Scientist: An aspartate on a helix of our target, a DUF5611 domain-containing protein from Euryarchaeota, lies where the nanobody's CDR1 and CDR3 loops meet.

The target sequence is: MQEYKLKRGFKPETDRIHECLKEAFPSEIKEEDGKFVTSYGVLSKITVWIEGKKLAVDTESDTSMTDDELILDSNKRFRDFLYAATGYTAKERLKQAKKEVSK

The starting nanobody is: EVQLVESGGGVVQPGGSLRLSCAASGFSVGKSIMYWYRQAAGIERELIARITSSGTKDYVDSVKGRFTISRDNSENTMYLQMNSLRAEDTGLYYCAKVSPRMVHDDVSFIWGQGTLVTVSS

How do they fit together?

Colleague: The structures here are computed, so every effect on binding is a prediction rather than a measurement. Numbering runs sequentially along each chain, without an antibody scheme. Your aspartate is target D68, which forms a salt bridge with binder K97 and a hydrogen bond with the backbone of binder I33.

Along the binder's CDR3, V98 rests against target D68, I71 and L72, while P100 and R101 meet target T63. Binder M102 covers target L43, N75 and F78, and binder V107 lies against target L72 and N75. Binder D105 contacts target F78 and L82 and pairs with target R93.

Scientist: What does the substitution D106Q in CDR3 do?

Colleague: It outperforms the starting design in silico and becomes the reference, the design that later candidates are built on and compared with. The aspartate only grazes target N75 and A90, and the glutamine is similarly loose against target N75 and L94. Next door, however, binder D105 gains a backbone hydrogen bond to target N75. Removing one of the adjacent negative charges may help the loop settle.

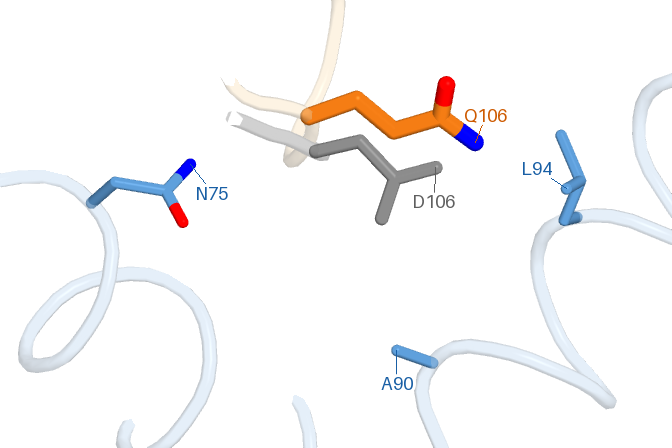
D106Q near target N75, A90 and L94, with the old side chain gray, the new one orange and target residues blue. Throughout, dashed lines are the polar contacts of just the one model drawn; some don't hold up in repeat predictions, and the text doesn't count them.

Scientist: How about S32Y in CDR1?

Colleague: That candidate is far inferior by the score. Serine just brushes target D68, whereas tyrosine lies against target T66 and D68. Meanwhile, binder V98 loses its packing with target D68, and binder R101 with target T63. The bulky ring seems to make its contacts at the expense of CDR3.

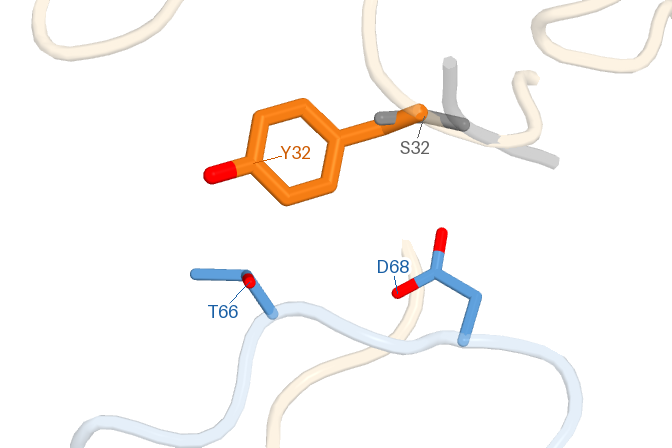
S32Y beside target T66 and D68.

Scientist: What happens with K97G, at the base of CDR3?

Colleague: It underperforms the reference in silico by a wide margin. Glycine has no side chain to replace the lysine's salt bridge to target D68, and no reliable binding arrangement emerges. The lost charge is a plausible cause, perhaps compounded by a more flexible backbone.

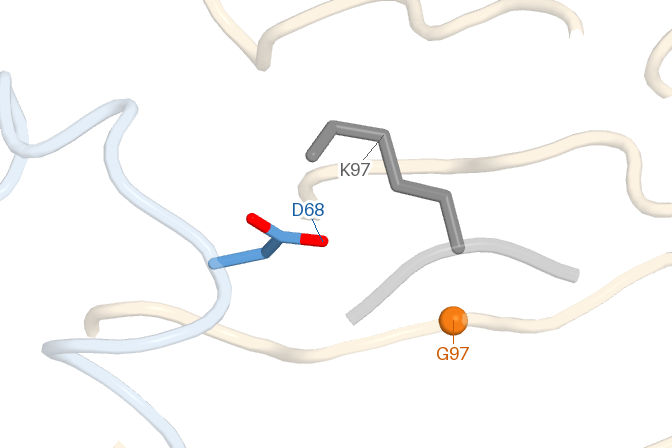
K97G with target D68.

Scientist: And K97V?

Colleague: It is also far inferior by the score, and again the binder cannot be placed with confidence. Valine restrains the backbone more than glycine but cannot pair with target D68 either. That points toward the missing long, positive side chain as the shared problem.

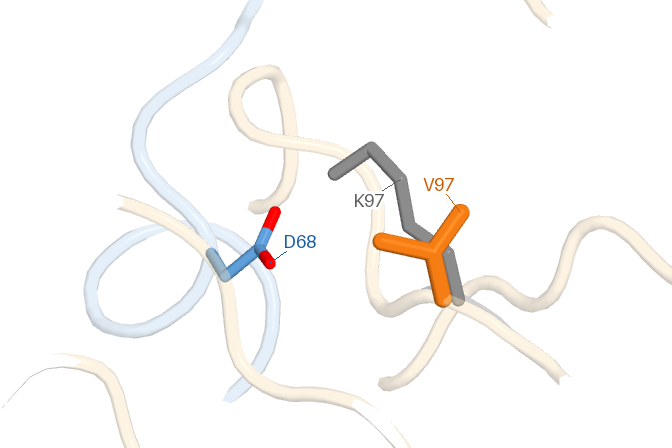
K97V near target D68, with the variant laid onto the earlier design's pose.

Scientist: What about M102T+D105V+V107S, all in CDR3?

Colleague: The combination heavily underperforms in silico. In the reference, binder M102 nestles against target V42, L43 and N75, but threonine only skims N75. Valine at binder 105 gives up the salt bridge to target R93, the backbone hydrogen bond to N75 and the packing against F78 and L82, leaving a faint touch on target L94. Serine at binder 107 has no lasting contact where valine met target L72 and N75. Every changed position loses something, so I cannot single one out.

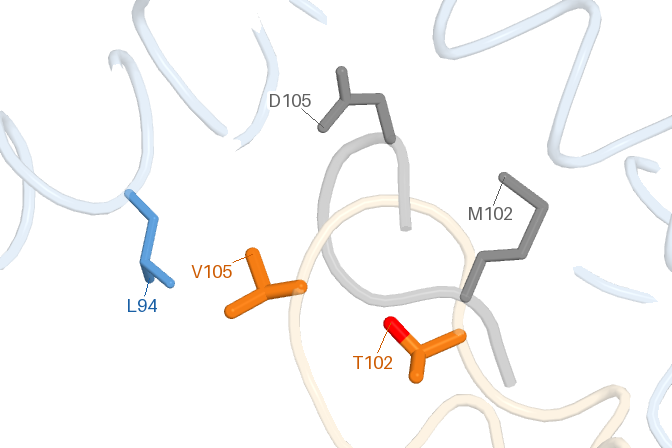
D105V and M102T with target L94, the old binder laid onto the new pose.

Scientist: How does S32T+Y35V+D105R fare?

Colleague: It is far inferior by the score, with no dependable placement on the target. In the reference, the CDR1 residues S32 and Y35 only graze target D68 and L72, respectively. Arginine at binder 105 would put a positive charge near target R93, where aspartate makes a salt bridge. Repulsion is a reasonable suspicion, though the CDR1 changes could also contribute.

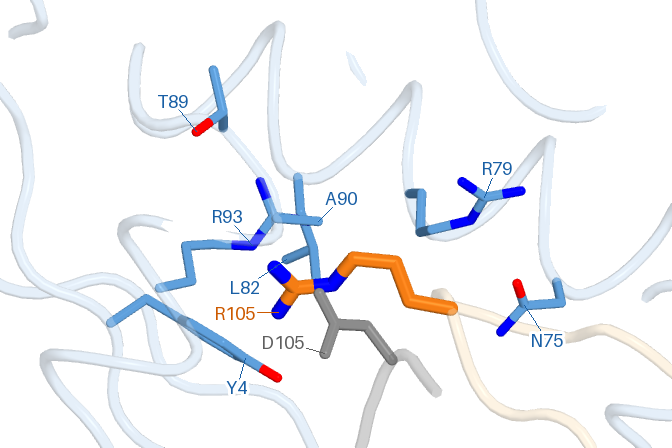
D105R laid onto the earlier design's pose, among target residues including N75, R79, L82 and R93.

Scientist: What does V98A do in CDR3?

Colleague: It underperforms sharply in silico. Valine sits against target D68 and I71, while alanine meets target L72 instead. Binder F27 gains packing with target T66, and binder K97 a hydrogen bond to that residue's backbone. This suggests that the smaller side chain lets the interface shift, and that the new contacts do not make up for the lost hydrophobic bulk.

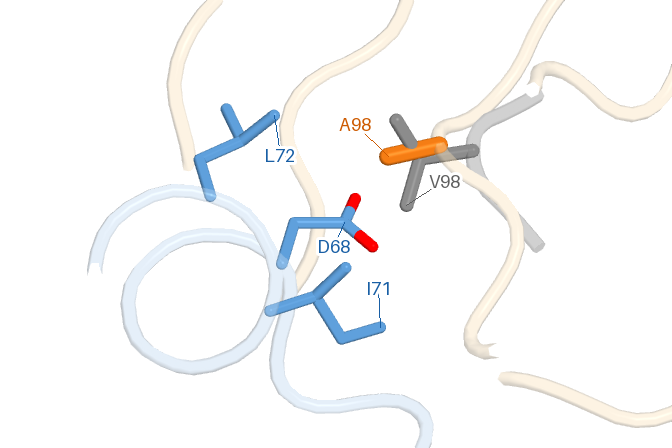
V98A beside target D68, I71 and L72.

Scientist: And D105S on its own?

Colleague: It is inferior to the reference by the score. Serine keeps contact with target F78 but loses the packing against L82, the salt bridge to R93 and the backbone hydrogen bond to N75. Binder P100 picks up target I71, apparently too little to compensate. A small polar group seems unable to stand in for the carboxylate.

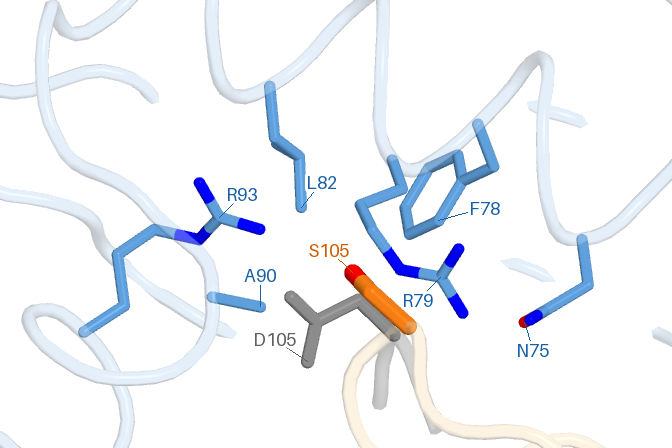
D105S among target residues including N75, F78, L82 and R93.

Scientist: Where does K97H land?

Colleague: It greatly underperforms in silico. Histidine hardly reaches target D68, and the salt bridge is gone. It is shorter than lysine and mostly uncharged at neutral pH, so, taken with glycine and valine, it suggests that this position needs reach and positive charge.

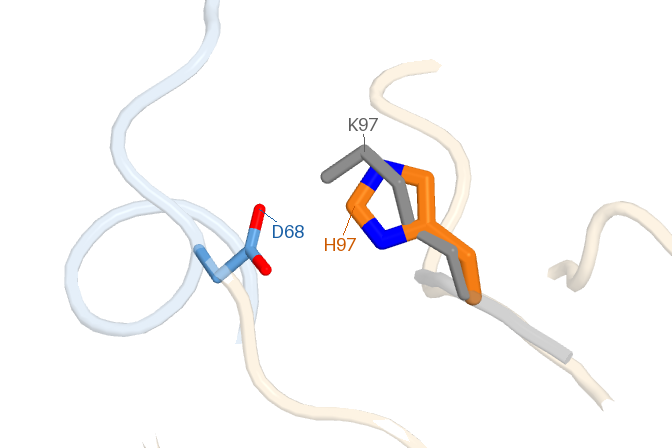
K97H with target D68.

Scientist: What about V107L, further along CDR3?

Colleague: It is about level by the score, so the reference keeps valine. Both side chains lie against target L72 and N75. Binder P100 gains contact with target M65, but the slightly larger hydrophobic residue brings no clear net benefit.

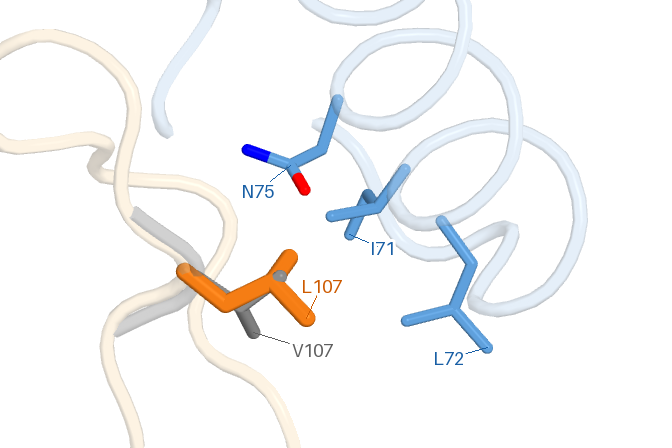
V107L beside target I71, L72 and N75.

Scientist: What comes of S99T in the same loop?

Colleague: This candidate outperforms in silico, so the reference now carries D106Q+S99T. Either residue only brushes target I71, and the differences appear elsewhere. Binder P100 gains packing with target M65, while binder Q106 and the backbone of binder D105 form hydrogen bonds to target R79. In exchange, binder V98, R101 and V107 lose their packing with target I71, T63 and L72, respectively. Threonine's branched side chain may favor a loop shape that engages target R79.

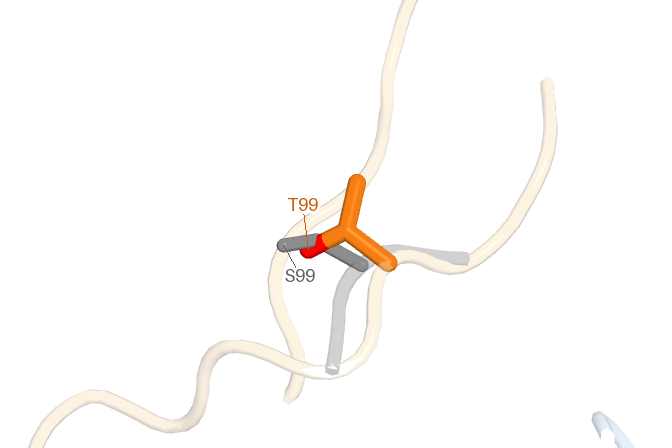
S99T, with no target residue close enough to be drawn.

Scientist: How does H104V in CDR3 compare?

Colleague: By the score, it is far inferior. Histidine rests against target Q2, whereas valine contacts target Y4, and the hydrogen bonds from binder D105 and Q106 to target R79 disappear. The polar ring, lying against a target strand, may help position its neighbors.

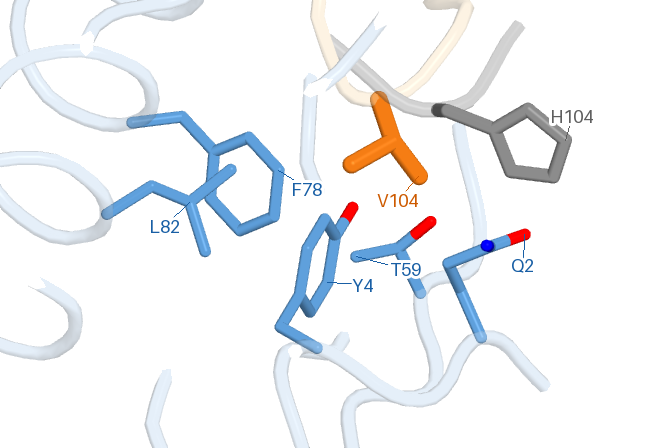
H104V among target Q2, Y4, T59, F78 and L82.

Scientist: And G30S in CDR1?

Colleague: It roughly ties the reference in silico and is not adopted. Neither glycine nor serine makes a persistent target contact, which fits the lack of change.

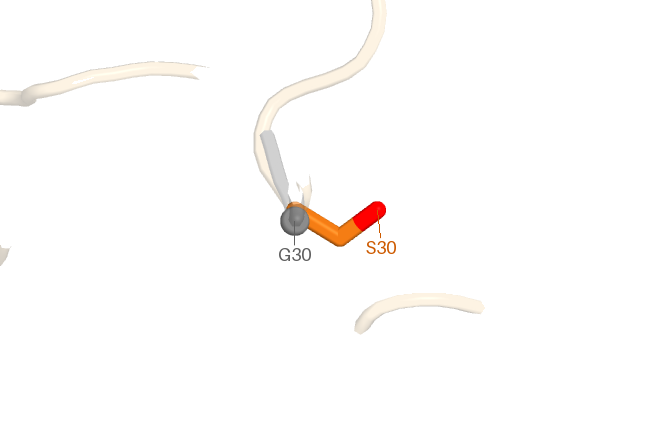
G30S, with no target residue near enough to show.

Scientist: What about S28T+T99S+Q106D?

Colleague: That candidate underperforms in silico. It reverses both retained substitutions and alters CDR1 position 28, where neither residue steadily contacts the target. Aspartate at binder 106 loses the hydrogen bond to target R79 and merely skims N75. Binder D105 also loses its bond to target R79, and binder P100 its packing with target M65, although binder V98 and V107 regain target L72. The reversals are the likelier cause, but S28T is not isolated.

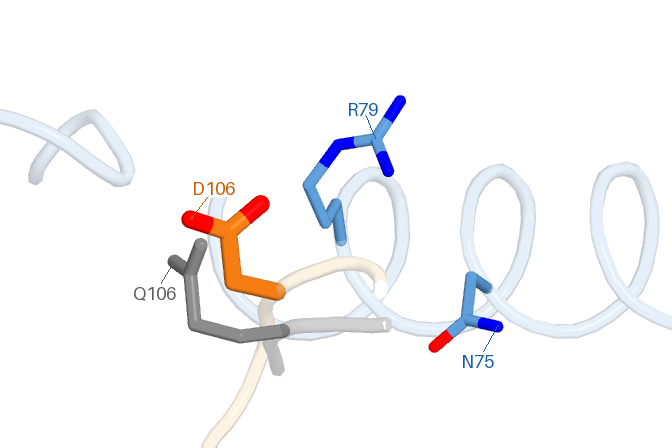
Q106D near target N75 and R79.

Scientist: What does D105K do?

Colleague: It is inferior by the score, and by a large margin. Lysine only grazes target N75. Gone are the salt bridge to target R93, the packing against F78 and L82, and the backbone hydrogen bonds to N75 and R79. Binder Q106 loses target R79 too. A positive side chain probably suits this arginine-flanked patch poorly, consistent with the milder setback from neutral serine.

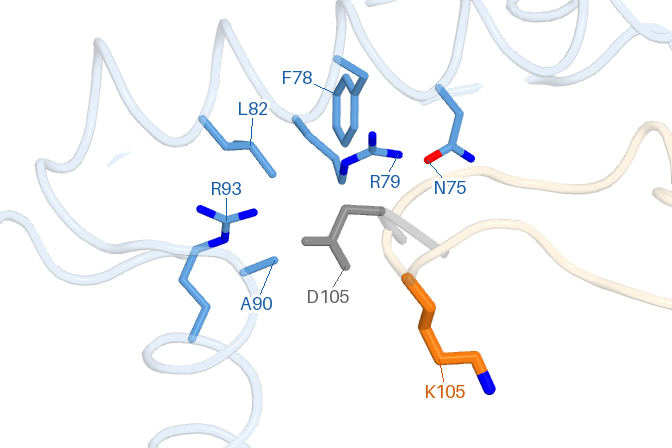
D105K among target residues including N75, F78, R79, L82 and R93.

Scientist: How does G30S+V98L+M102L fare?

Colleague: It is superior by the score and becomes the reference, with all three substitutions retained. Leucine at binder 98 keeps valine's contact with target D68 and adds L72. Leucine at binder 102 keeps target L43 and N75 while trading F78 for V42. Binder D105 also gains packing against target R79. Binder position 30 still has no lasting contact, and G30S alone is neutral, so a better hydrophobic fit from one or both leucines is the likely explanation.

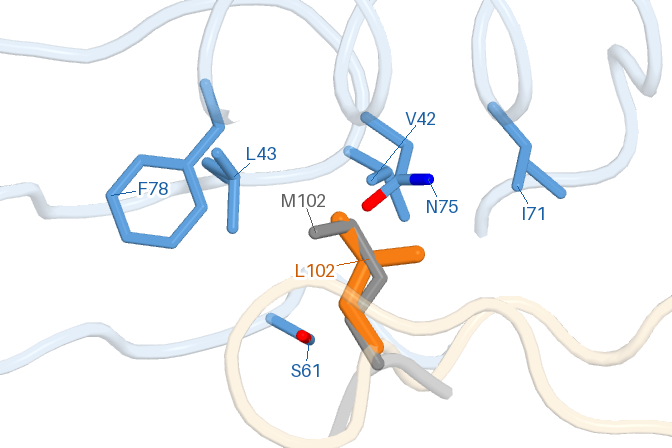
M102L among target residues including V42, L43, N75 and F78.

Scientist: And H104P?

Colleague: It substantially underperforms in silico. In this reference, histidine both lies against target Q2 and hydrogen bonds to it, and proline keeps only the packing. Binder D105 loses its backbone hydrogen bond and packing with target R79, and binder I33 loses target E69, while binder L102 gains target S74. Proline's rigid backbone may contribute, but valine also disrupts bonding to target R79, suggesting that histidine itself supports this arrangement.

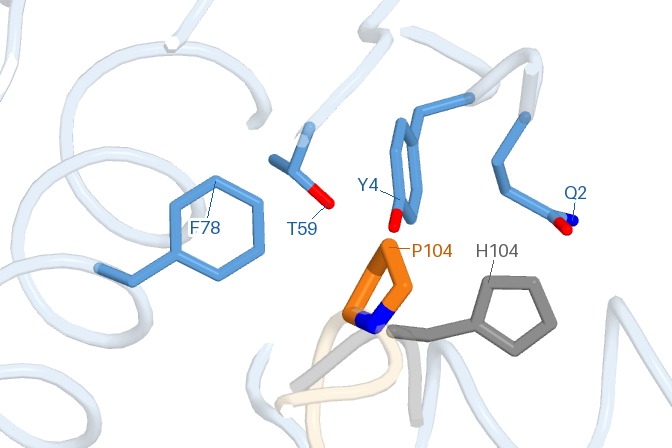
H104P among target Q2, Y4, T59 and F78.

Scientist: Which design comes out best overall?

Colleague: The one carrying G30S+V98L+S99T+M102L+D106Q. It far outperforms the starting nanobody in silico, and its interface is predicted with confidence.

Its sequence is: EVQLVESGGGVVQPGGSLRLSCAASGFSVSKSIMYWYRQAAGIERELIARITSSGTKDYVDSVKGRFTISRDNSENTMYLQMNSLRAEDTGLYYCAKLTPRLVHDQVSFIWGQGTLVTVSS

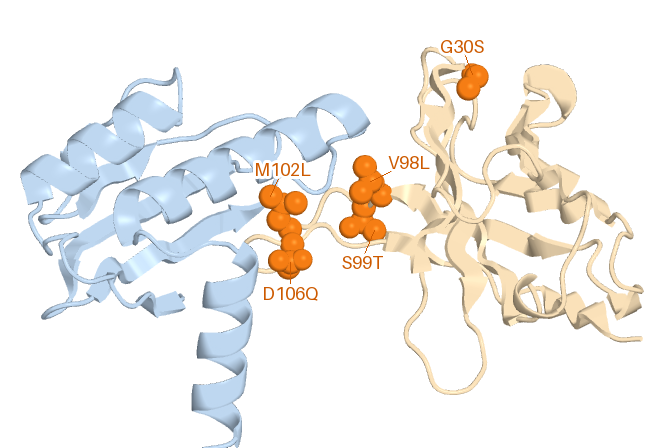
The whole final complex, with the target pale blue, the binder pale orange and side chains that differ from the start as orange spheres.

Scientist: So what does this target want from a binder?

Colleague: The predictions favor a CDR3 anchored by complementary charges: lysine at binder 97 for target D68, and aspartate at binder 105 for target R93. From CDR1, I33 adds a backbone hydrogen bond to target D68 and packing along that helix.

They also favor hydrophobic side chains on the loop, with leucine at binder 98 against target L72, leucine at 102 against target V42 and L43, and valine or leucine at 107 near target N75. Binder P100 covers target T63 and M65. Histidine at binder 104 engages target Q2, and glutamine at 106 bonds to target R79, apparently helped by threonine at binder 99.

The predictions argue against removing either anchoring charge, making binder 105 positive, shrinking 98 to alanine, replacing H104 with valine or proline, or putting a bulky tyrosine at 32. They favor substitutions that keep the loop's polar contacts intact, since new packing alone often fails to improve the computed outcome.